Designing a minibinder against a bacterial NIPSNAP domain

The starting design was a 68-residue minibinder with two helices and a loop at each end. Its target was a bacterial NIPSNAP domain-containing protein. Every structure and outcome here was computed, so effects on binding are plausible estimates rather than measurements.

Target sequence: MLTCIIRYHIDPTKRAQFERYARTWGQAIPRCGADLIGYYAPHEGSSTLAYGIYNIPSLAEYEAYRTRLVADPLGRQNYDFAQSEKFILREDRTWLKLASAPHGGQT

Starting design: QDLLSDLGNYSEEEKLFFYYMMALNQMRQEVKRRAAEEGETEETRRQLEYIREMFELVIRYFGSLRYQ

Co-folded model of the target and the binder:
Amino acid sequence: MLTCIIRYHIDPTKRAQFERYARTWGQAIPRCGADLIGYYAPHEGSSTLAYGIYNIPSLAEYEAYRTRLVADPLGRQNYDFAQSEKFILREDRTWLKLASAPHGGQT
Amino acid sequence: QDLLSDLGNYSEEEKLFFYYMMALNQMRQEVKRRAAEEGETEETRRQLEYIREMFELVIRYFGSLRYQ
């Protein structure tokens, strides 16, 4: 099981656009086959940081998921929305393995 | 290799955030595995709701720290 954490740096003047983007992903991501934990923006703290977090069984399943998402009407709409409105300044993906060991765990 | 050492472009606060998020994620997956194997119960529903609330608290805590 792999966990993807997406860290977003967003334009602080366009937080409402990011919130709409996150709501749309809340529908599209699960129906395309990822186990969406959620989208999060800090309530009172950061004006620029947000996170999306989801689980996927493997990298092979991730590639299949990406293909379905690109073909999904809401996925395509959200991609076009982000491209046109430019509210995402930077997006970093971190891949973590869900393991049984504590932090610093076994390979 | 330590997964946190692979996050060299992230602050120590962010590494700690990922640690808490992964711990909660592991707890969530265990409860979901039990529910799938043994059937969903009121207890497993309550556990998932509690874990969801803990995710929100962790996010709020680390968001607050970035302004301090």

The binder's first helix lay across the target's strands. Along it, Phe17, Phe18, Met21 and Met22 covered a largely hydrophobic surface that included the target's Ile5, Tyr51, Ile53, Leu96 and Leu98. Binder Asn25 hydrogen bonded to target Thr3 and Asn55. Salt bridges joined binder Glu14 to target Arg7, and binder Arg28 and Lys32 to target Asp35. The second helix rested on target Ile37 and Tyr40, and both end loops also reached the target. Each step altered the working design, meaning the best found up to that point.

Step 1. For binding to the target, changing Leu3 to Gly in the binder's opening loop was predicted to be neutral. Leucine had rested against target Leu96, whereas glycine only grazed target Thr94. That hydrophobic contact seemed dispensable, but the change brought no gain and was not kept.

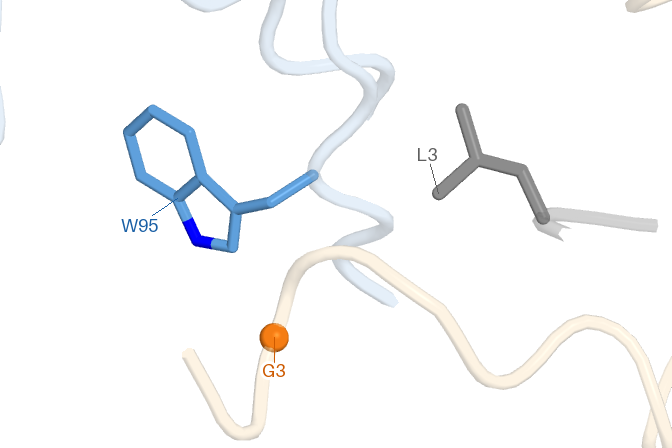
Leu3 to Gly near target Trp95, with the old binder overlaid on the new pose, the old side chain gray, the new residue orange and the target's residues blue. The close-ups each come from a single predicted structure, whose polar contacts are dashed; the description keeps to bonds found in a majority of the models.

Step 2. Predicted binding with Asn25 to Ala, in the first helix, worsened sharply. Asparagine had hydrogen bonded to target Thr3 and Asn55 while fitting against target Ile37 and Leu98. With alanine, the binder could not be placed reliably. A methyl group cannot hydrogen bond, which suggested that the amide had helped to locate the helix. Asn25 stayed.

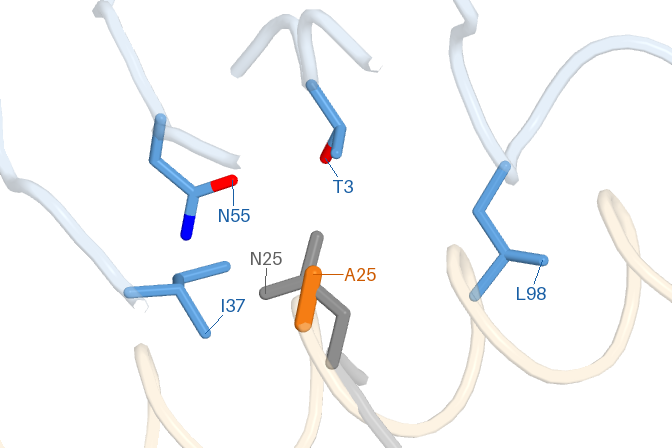
Asn25 to Ala among target Thr3, Ile37, Asn55 and Leu98.

Step 3. It seemed from the prediction that Phe18 to Gln with Lys32 to Phe, both in the first helix, left affinity lower. The pair removed a ring from target Ile5 and a positive charge from beside target Asp35, and the resulting pose was uncertain. Either loss could have been responsible, and neither change was kept.

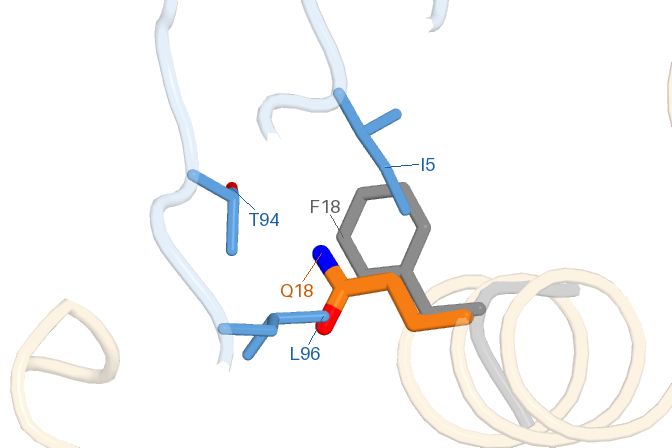
Phe18 to Gln beside target Ile5, Thr94 and Leu96.

Step 4. Incorporating Met21 to Leu in the first helix was predicted to boost affinity. Methionine had touched target Ile53, and leucine reached target Ile5 as well. The binder shifted, bringing its Phe18 against target Thr94 and Leu96, while its Tyr10 and Glu14 stopped packing against target Arg7. The compact, branched side chain probably let the helix settle better on the hydrophobic strands. This became the working design.

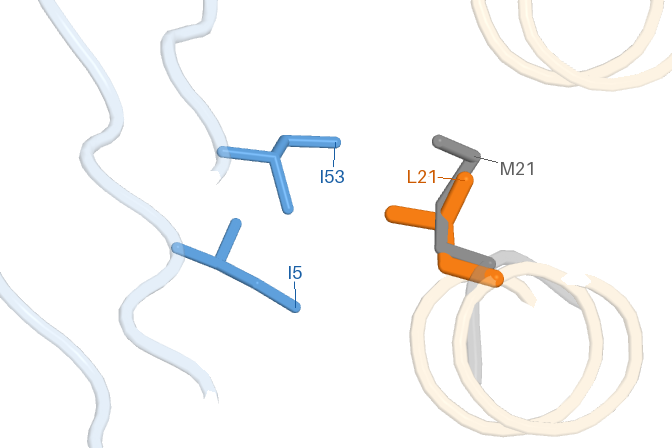
Met21 to Leu beside target Ile5 and Ile53.

Step 5. Tyr10 to Phe in the opening loop, with Phe55 to Tyr in the second helix, amounted to a large downgrade to predicted binding. Without its hydroxyl, residue 10 lost its hydrogen bond to target Thr94 and made only glancing contact. With an added hydroxyl, residue 55 kept target Ile37 but left target Tyr40. Binder Asn25 and Gln29 also came away from target Leu98. The cost could not be assigned to either change, and both were dropped.

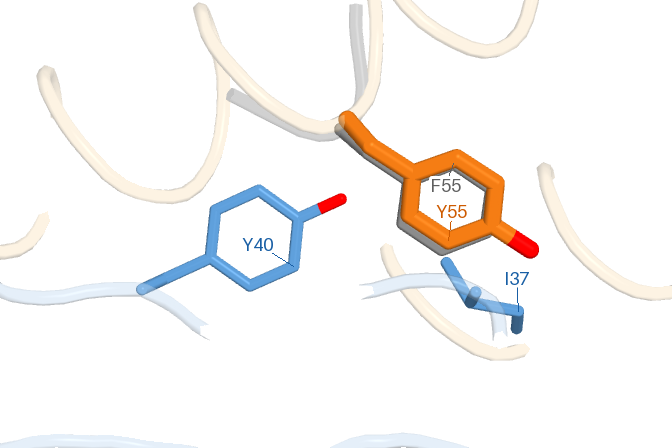
Phe55 to Tyr beside target Ile37 and Tyr40.

Step 6. For binding to the target, Phe18 to Tyr in the first helix was computed to be beneficial. The ring stayed on target Ile5 and Thr94 but gave up target Leu96. Meanwhile the opening loop gained contacts, with binder Leu3 meeting target Leu59 and Trp95, and binder Ser5 meeting target Thr94. No hydrogen bond from the new hydroxyl to the target appeared, so the benefit may have come through the loop. Tyr18 joined the working design.

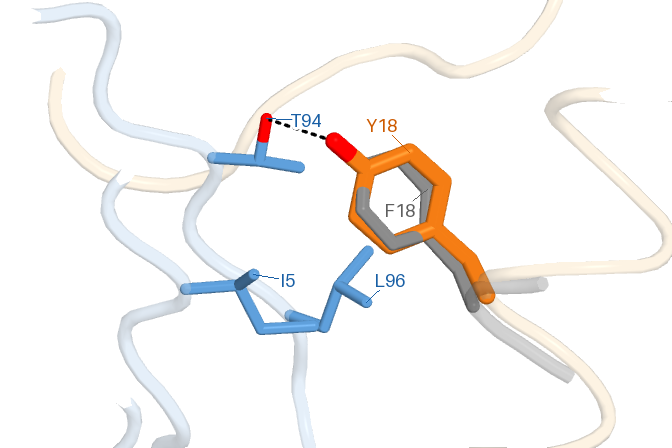
Phe18 to Tyr beside target Ile5, Thr94 and Leu96.

Step 7. Modelled binding with Glu14 to Arg in the first helix and Arg52 to Gln in the second improved. Residue 14 traded its salt bridge with target Arg7 for one with target Asp92, though it now lay against the similarly charged Arg7. Binder Arg52 had lacked a stable partner, whereas glutamine hydrogen bonded to target Tyr40 and the backbone of target Ile37. These new polar contacts plausibly outweighed the repulsion and the loss of binder Leu3's contact with target Leu59. Both changes were carried forward, their separate contributions unknown.

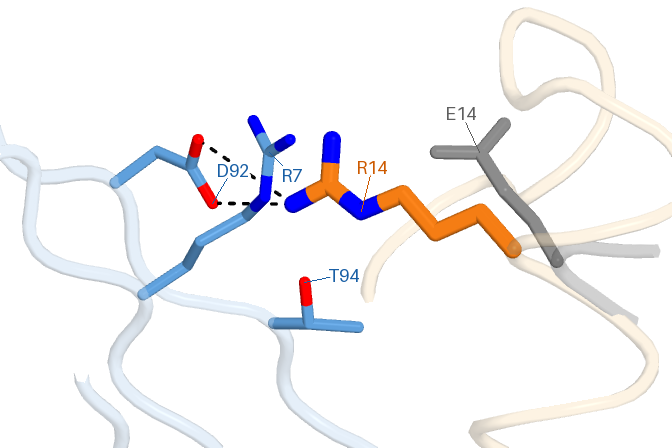
Glu14 to Arg among target Arg7, Asp92 and Thr94.

Step 8. It appeared that reverting Arg14 to Glu and Tyr18 to Phe left predicted affinity much lower. Glutamate again paired with target Arg7 instead of Asp92, and phenylalanine regained target Leu96. However, binder Leu4 lost target Leu96 and Lys97, and binder Ser5 lost target Thr94. Sensible local contacts may thus have come at the opening loop's expense, though neither reversal could be singled out. Arg14 and Tyr18 remained.

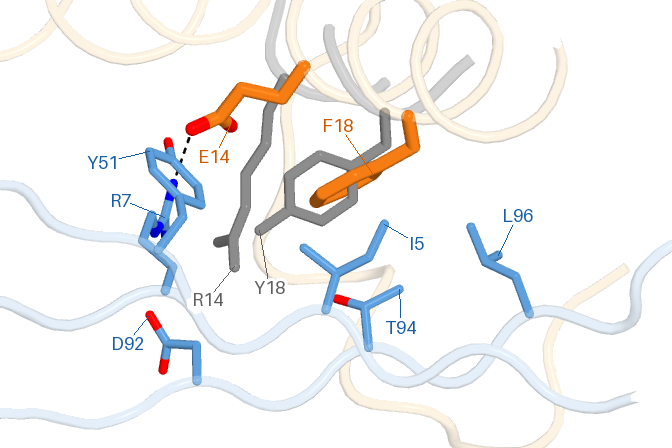
Arg14 to Glu and Tyr18 to Phe near target Ile5, Arg7, Tyr51, Asp92, Thr94 and Leu96.

Step 9. Incorporating Glu56 to Gly in the second helix was not expected to alter affinity appreciably. Glutamate had leaned on target Tyr40, which glycine scarcely reached. The contact was probably minor, since binder Gln52, Phe55 and Ile59 also engaged that ring. The working design kept Glu56.

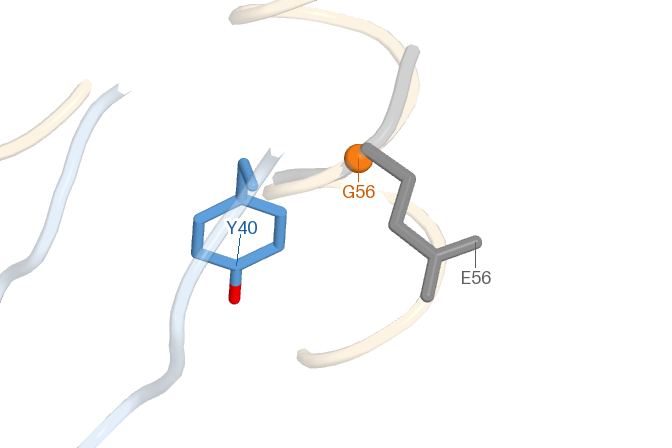
Glu56 to Gly beside target Tyr40.

Step 10. Arg66 to Leu, in the binder's closing loop, counted as a neutral change for predicted binding. In this pose neither side chain held a lasting contact with the target. Neighbouring Tyr67 picked up target Leu49 without evident benefit, and the change was set aside.

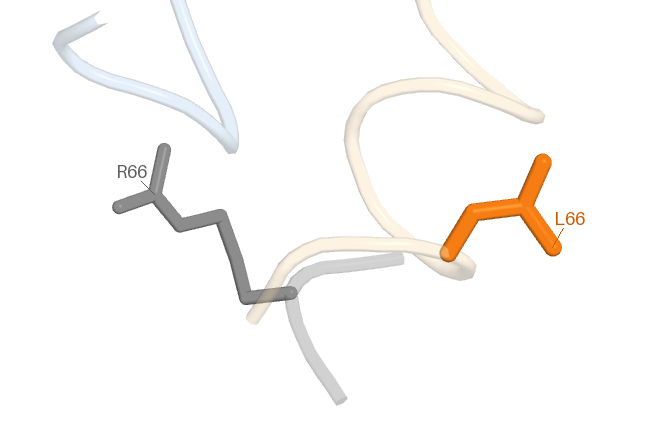
Arg66 to Leu, with the old binder overlaid on the new pose and no target residue near enough to draw.

Step 11. For binding to the target, Arg33 to Asn in the first helix was modelled as neutral. Arginine had only brushed target Ala101, and the shorter asparagine found no regular partner, so little seemed at stake. Binder Leu3 regained target Leu59 to no clear effect. Arg33 was retained.

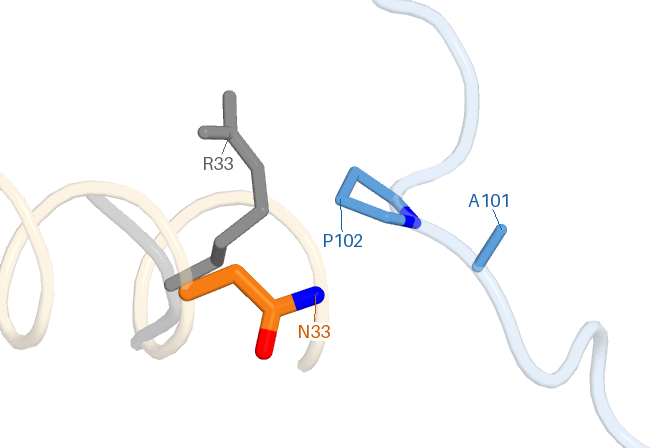
Arg33 to Asn near target Ala101 and Pro102.

Step 12. Computed binding with Glu30 to Gln in the first helix and Arg60 to Glu in the second worsened greatly. Neither original residue had a consistent target contact, nor did Gln30, but Glu60 came to the edge of target His43 and Glu44. The binder moved, and its Leu3 and Leu4 lost target Trp95, Leu96 and Lys97. Repulsion between the glutamates was one possible cause, although the contacts did not settle the matter. Both changes were discarded.

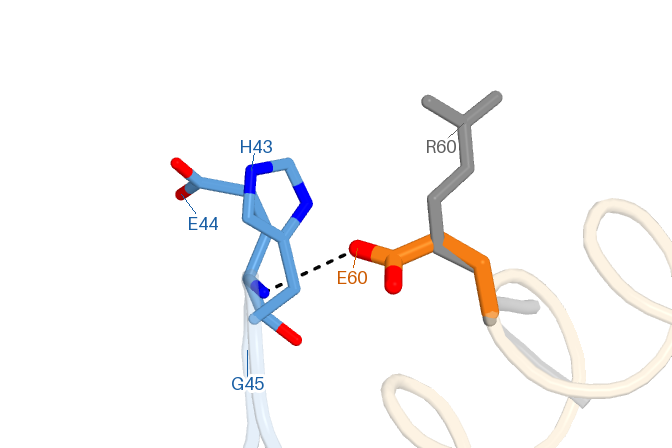
Arg60 to Glu near target His43, Glu44 and Gly45.

Step 13. The prediction suggested that Asn25 to Leu left affinity far lower. Leucine is close to asparagine in size and might have suited target Ile37 and Leu98, but it cannot hydrogen bond to target Thr3 or Asn55. No dependable pose emerged, implying that filling the space was not enough. Asn25 stayed.

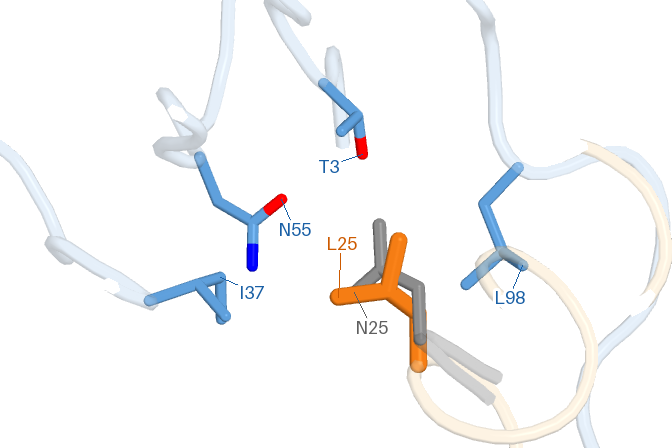
Asn25 to Leu among target Thr3, Ile37, Asn55 and Leu98.

Step 14. Incorporating Asn25 to Thr was predicted to reduce affinity severely. The binder's placement was again uncertain. Threonine can hydrogen bond, but it is shorter and branches next to the backbone. Taken with alanine and leucine, it suggested that bridging target Thr3 and Asn55 required the amide's reach and geometry. The change was dropped.

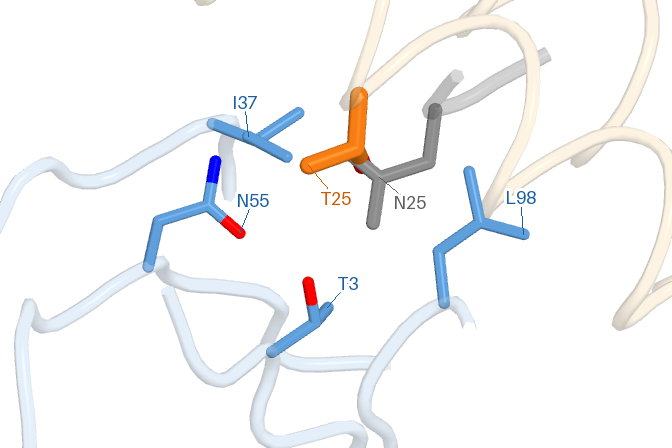
Asn25 to Thr among target Thr3, Ile37, Asn55 and Leu98.

Step 15. Met22 to Tyr, in the first helix, was a major downgrade to modelled binding. Methionine had fitted against target Thr3, Leu96 and Leu98, and tyrosine kept only the leucines. Binder Gln26 lost its hydrogen bond to the backbone of target Ala99, binder Asn25 left target Leu98, and binder Leu3 left target Trp95. Although binder Gln29 gained target Met1, the rigid ring was probably too bulky for a site that suited a flexible chain. Met22 was retained.

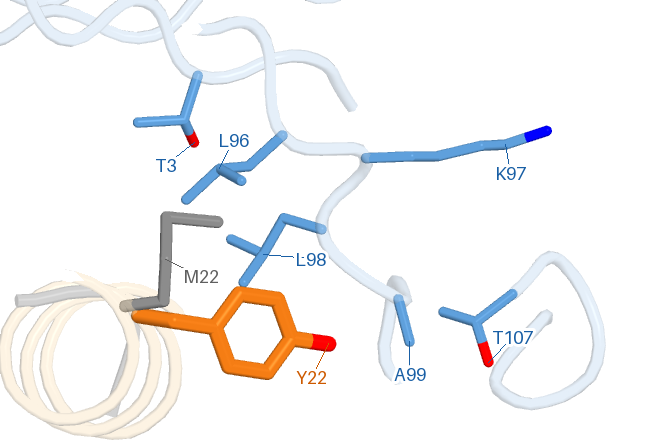
Met22 to Tyr near target Thr3, Leu96, Lys97, Leu98, Ala99 and Thr107.

Step 16. For binding to the target, Leu4 to Ile in the opening loop was expected to be neutral. Both isomers lay against target Leu96 and Lys97, so the position of the branch apparently mattered little. The working design kept leucine.

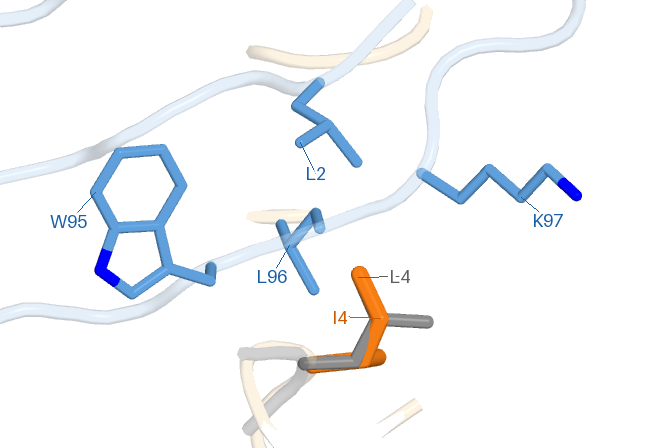
Leu4 to Ile near target Leu2, Trp95, Leu96 and Lys97.

Step 17. Predicted binding with Tyr18 to Leu worsened considerably. Tyrosine had spanned target Ile5 and Thr94, whereas leucine touched only target Leu96. The pose changed, and binder Leu3 and Leu4 again lost target Trp95, Leu96 and Lys97. Since phenylalanine had also reached Ile5, the site seemed to call for an aromatic ring rather than hydrophobicity alone. Tyr18 stayed.

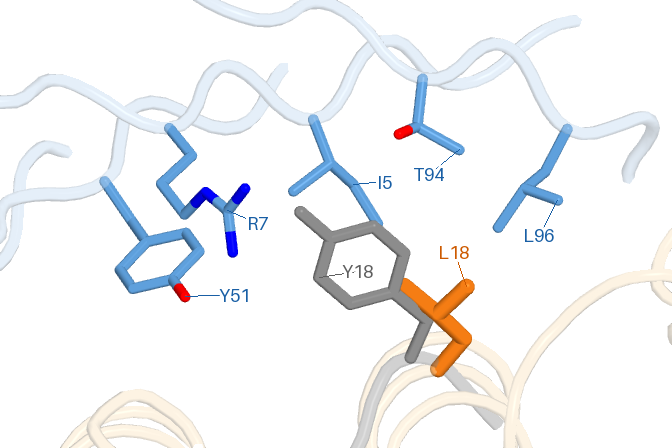
Tyr18 to Leu near target Ile5, Arg7, Tyr51, Thr94 and Leu96.

Step 18. It seemed that Leu57 to Arg, in the second helix, left computed affinity about where it was. Neither residue engaged the target consistently, which probably explained why a new charge was tolerated. The change was not adopted.

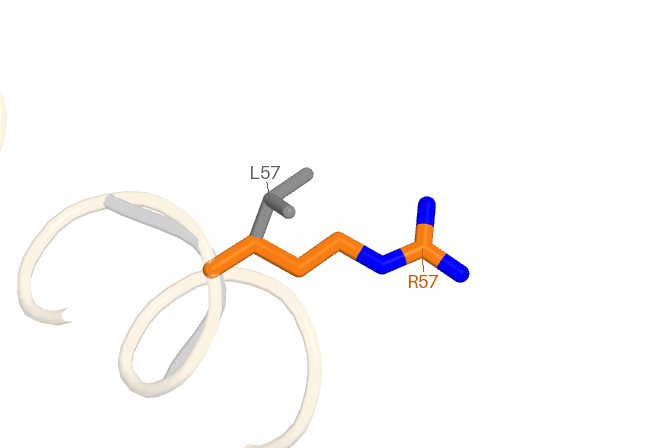
Leu57 to Arg, with no target residue within drawing distance.

The best design overall came from step 7 and carried Glu14 to Arg, Phe18 to Tyr, Met21 to Leu and Arg52 to Gln. Its predicted binding was far better than that of the starting design, and its interface was modelled with confidence.

Final design: QDLLSDLGNYSEERKLFYYYLMALNQMRQEVKRRAAEEGETEETRRQLEYIQEMFELVIRYFGSLRYQ

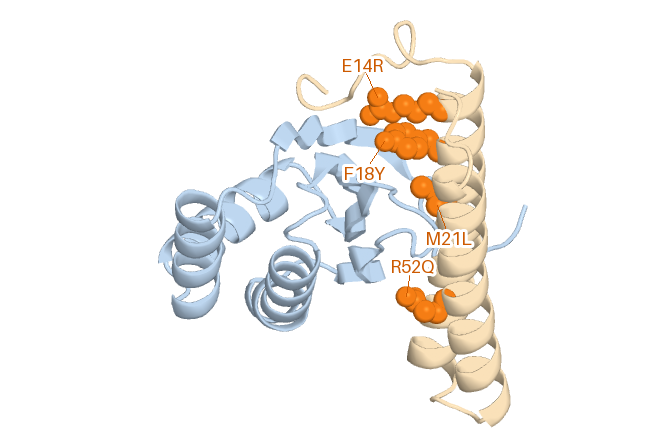
The final complex, with the target pale blue, the binder pale orange and the side chains that differ from the start as orange spheres.

The predictions favored a first helix with well-fitted hydrophobic side chains around a precise polar anchor. That anchor was binder Asn25, facing target Thr3 and Asn55. Position 22 preferred flexible methionine against target Thr3, Leu96 and Leu98, and position 18 an aromatic ring, best as tyrosine, over target Ile5 and Thr94. Leucine was preferred to methionine at 21, although it showed no steady target contact in the final model.

Around this core, the favored design combined Arg14 near target Asp92 with Gln52 at target Ile37 and Tyr40, a pair that was introduced together. It retained Tyr10 on target Thr94, Phe55 on target Ile37 and Tyr40, and Arg28 and Lys32 at target Asp35, though none was tested alone. Its opening loop ran along target Thr94 to Lys97, with binder Ser5 hydrogen bonded to the backbone of target Trp95. Binder positions 3, 4, 33, 56, 57 and 66 tolerated the substitutions tried. The predictions argued against replacing the amide at 25, putting a bulky ring at 22 or removing the ring at 18, and they counselled caution with any change that drew the opening loop away from the target's strand.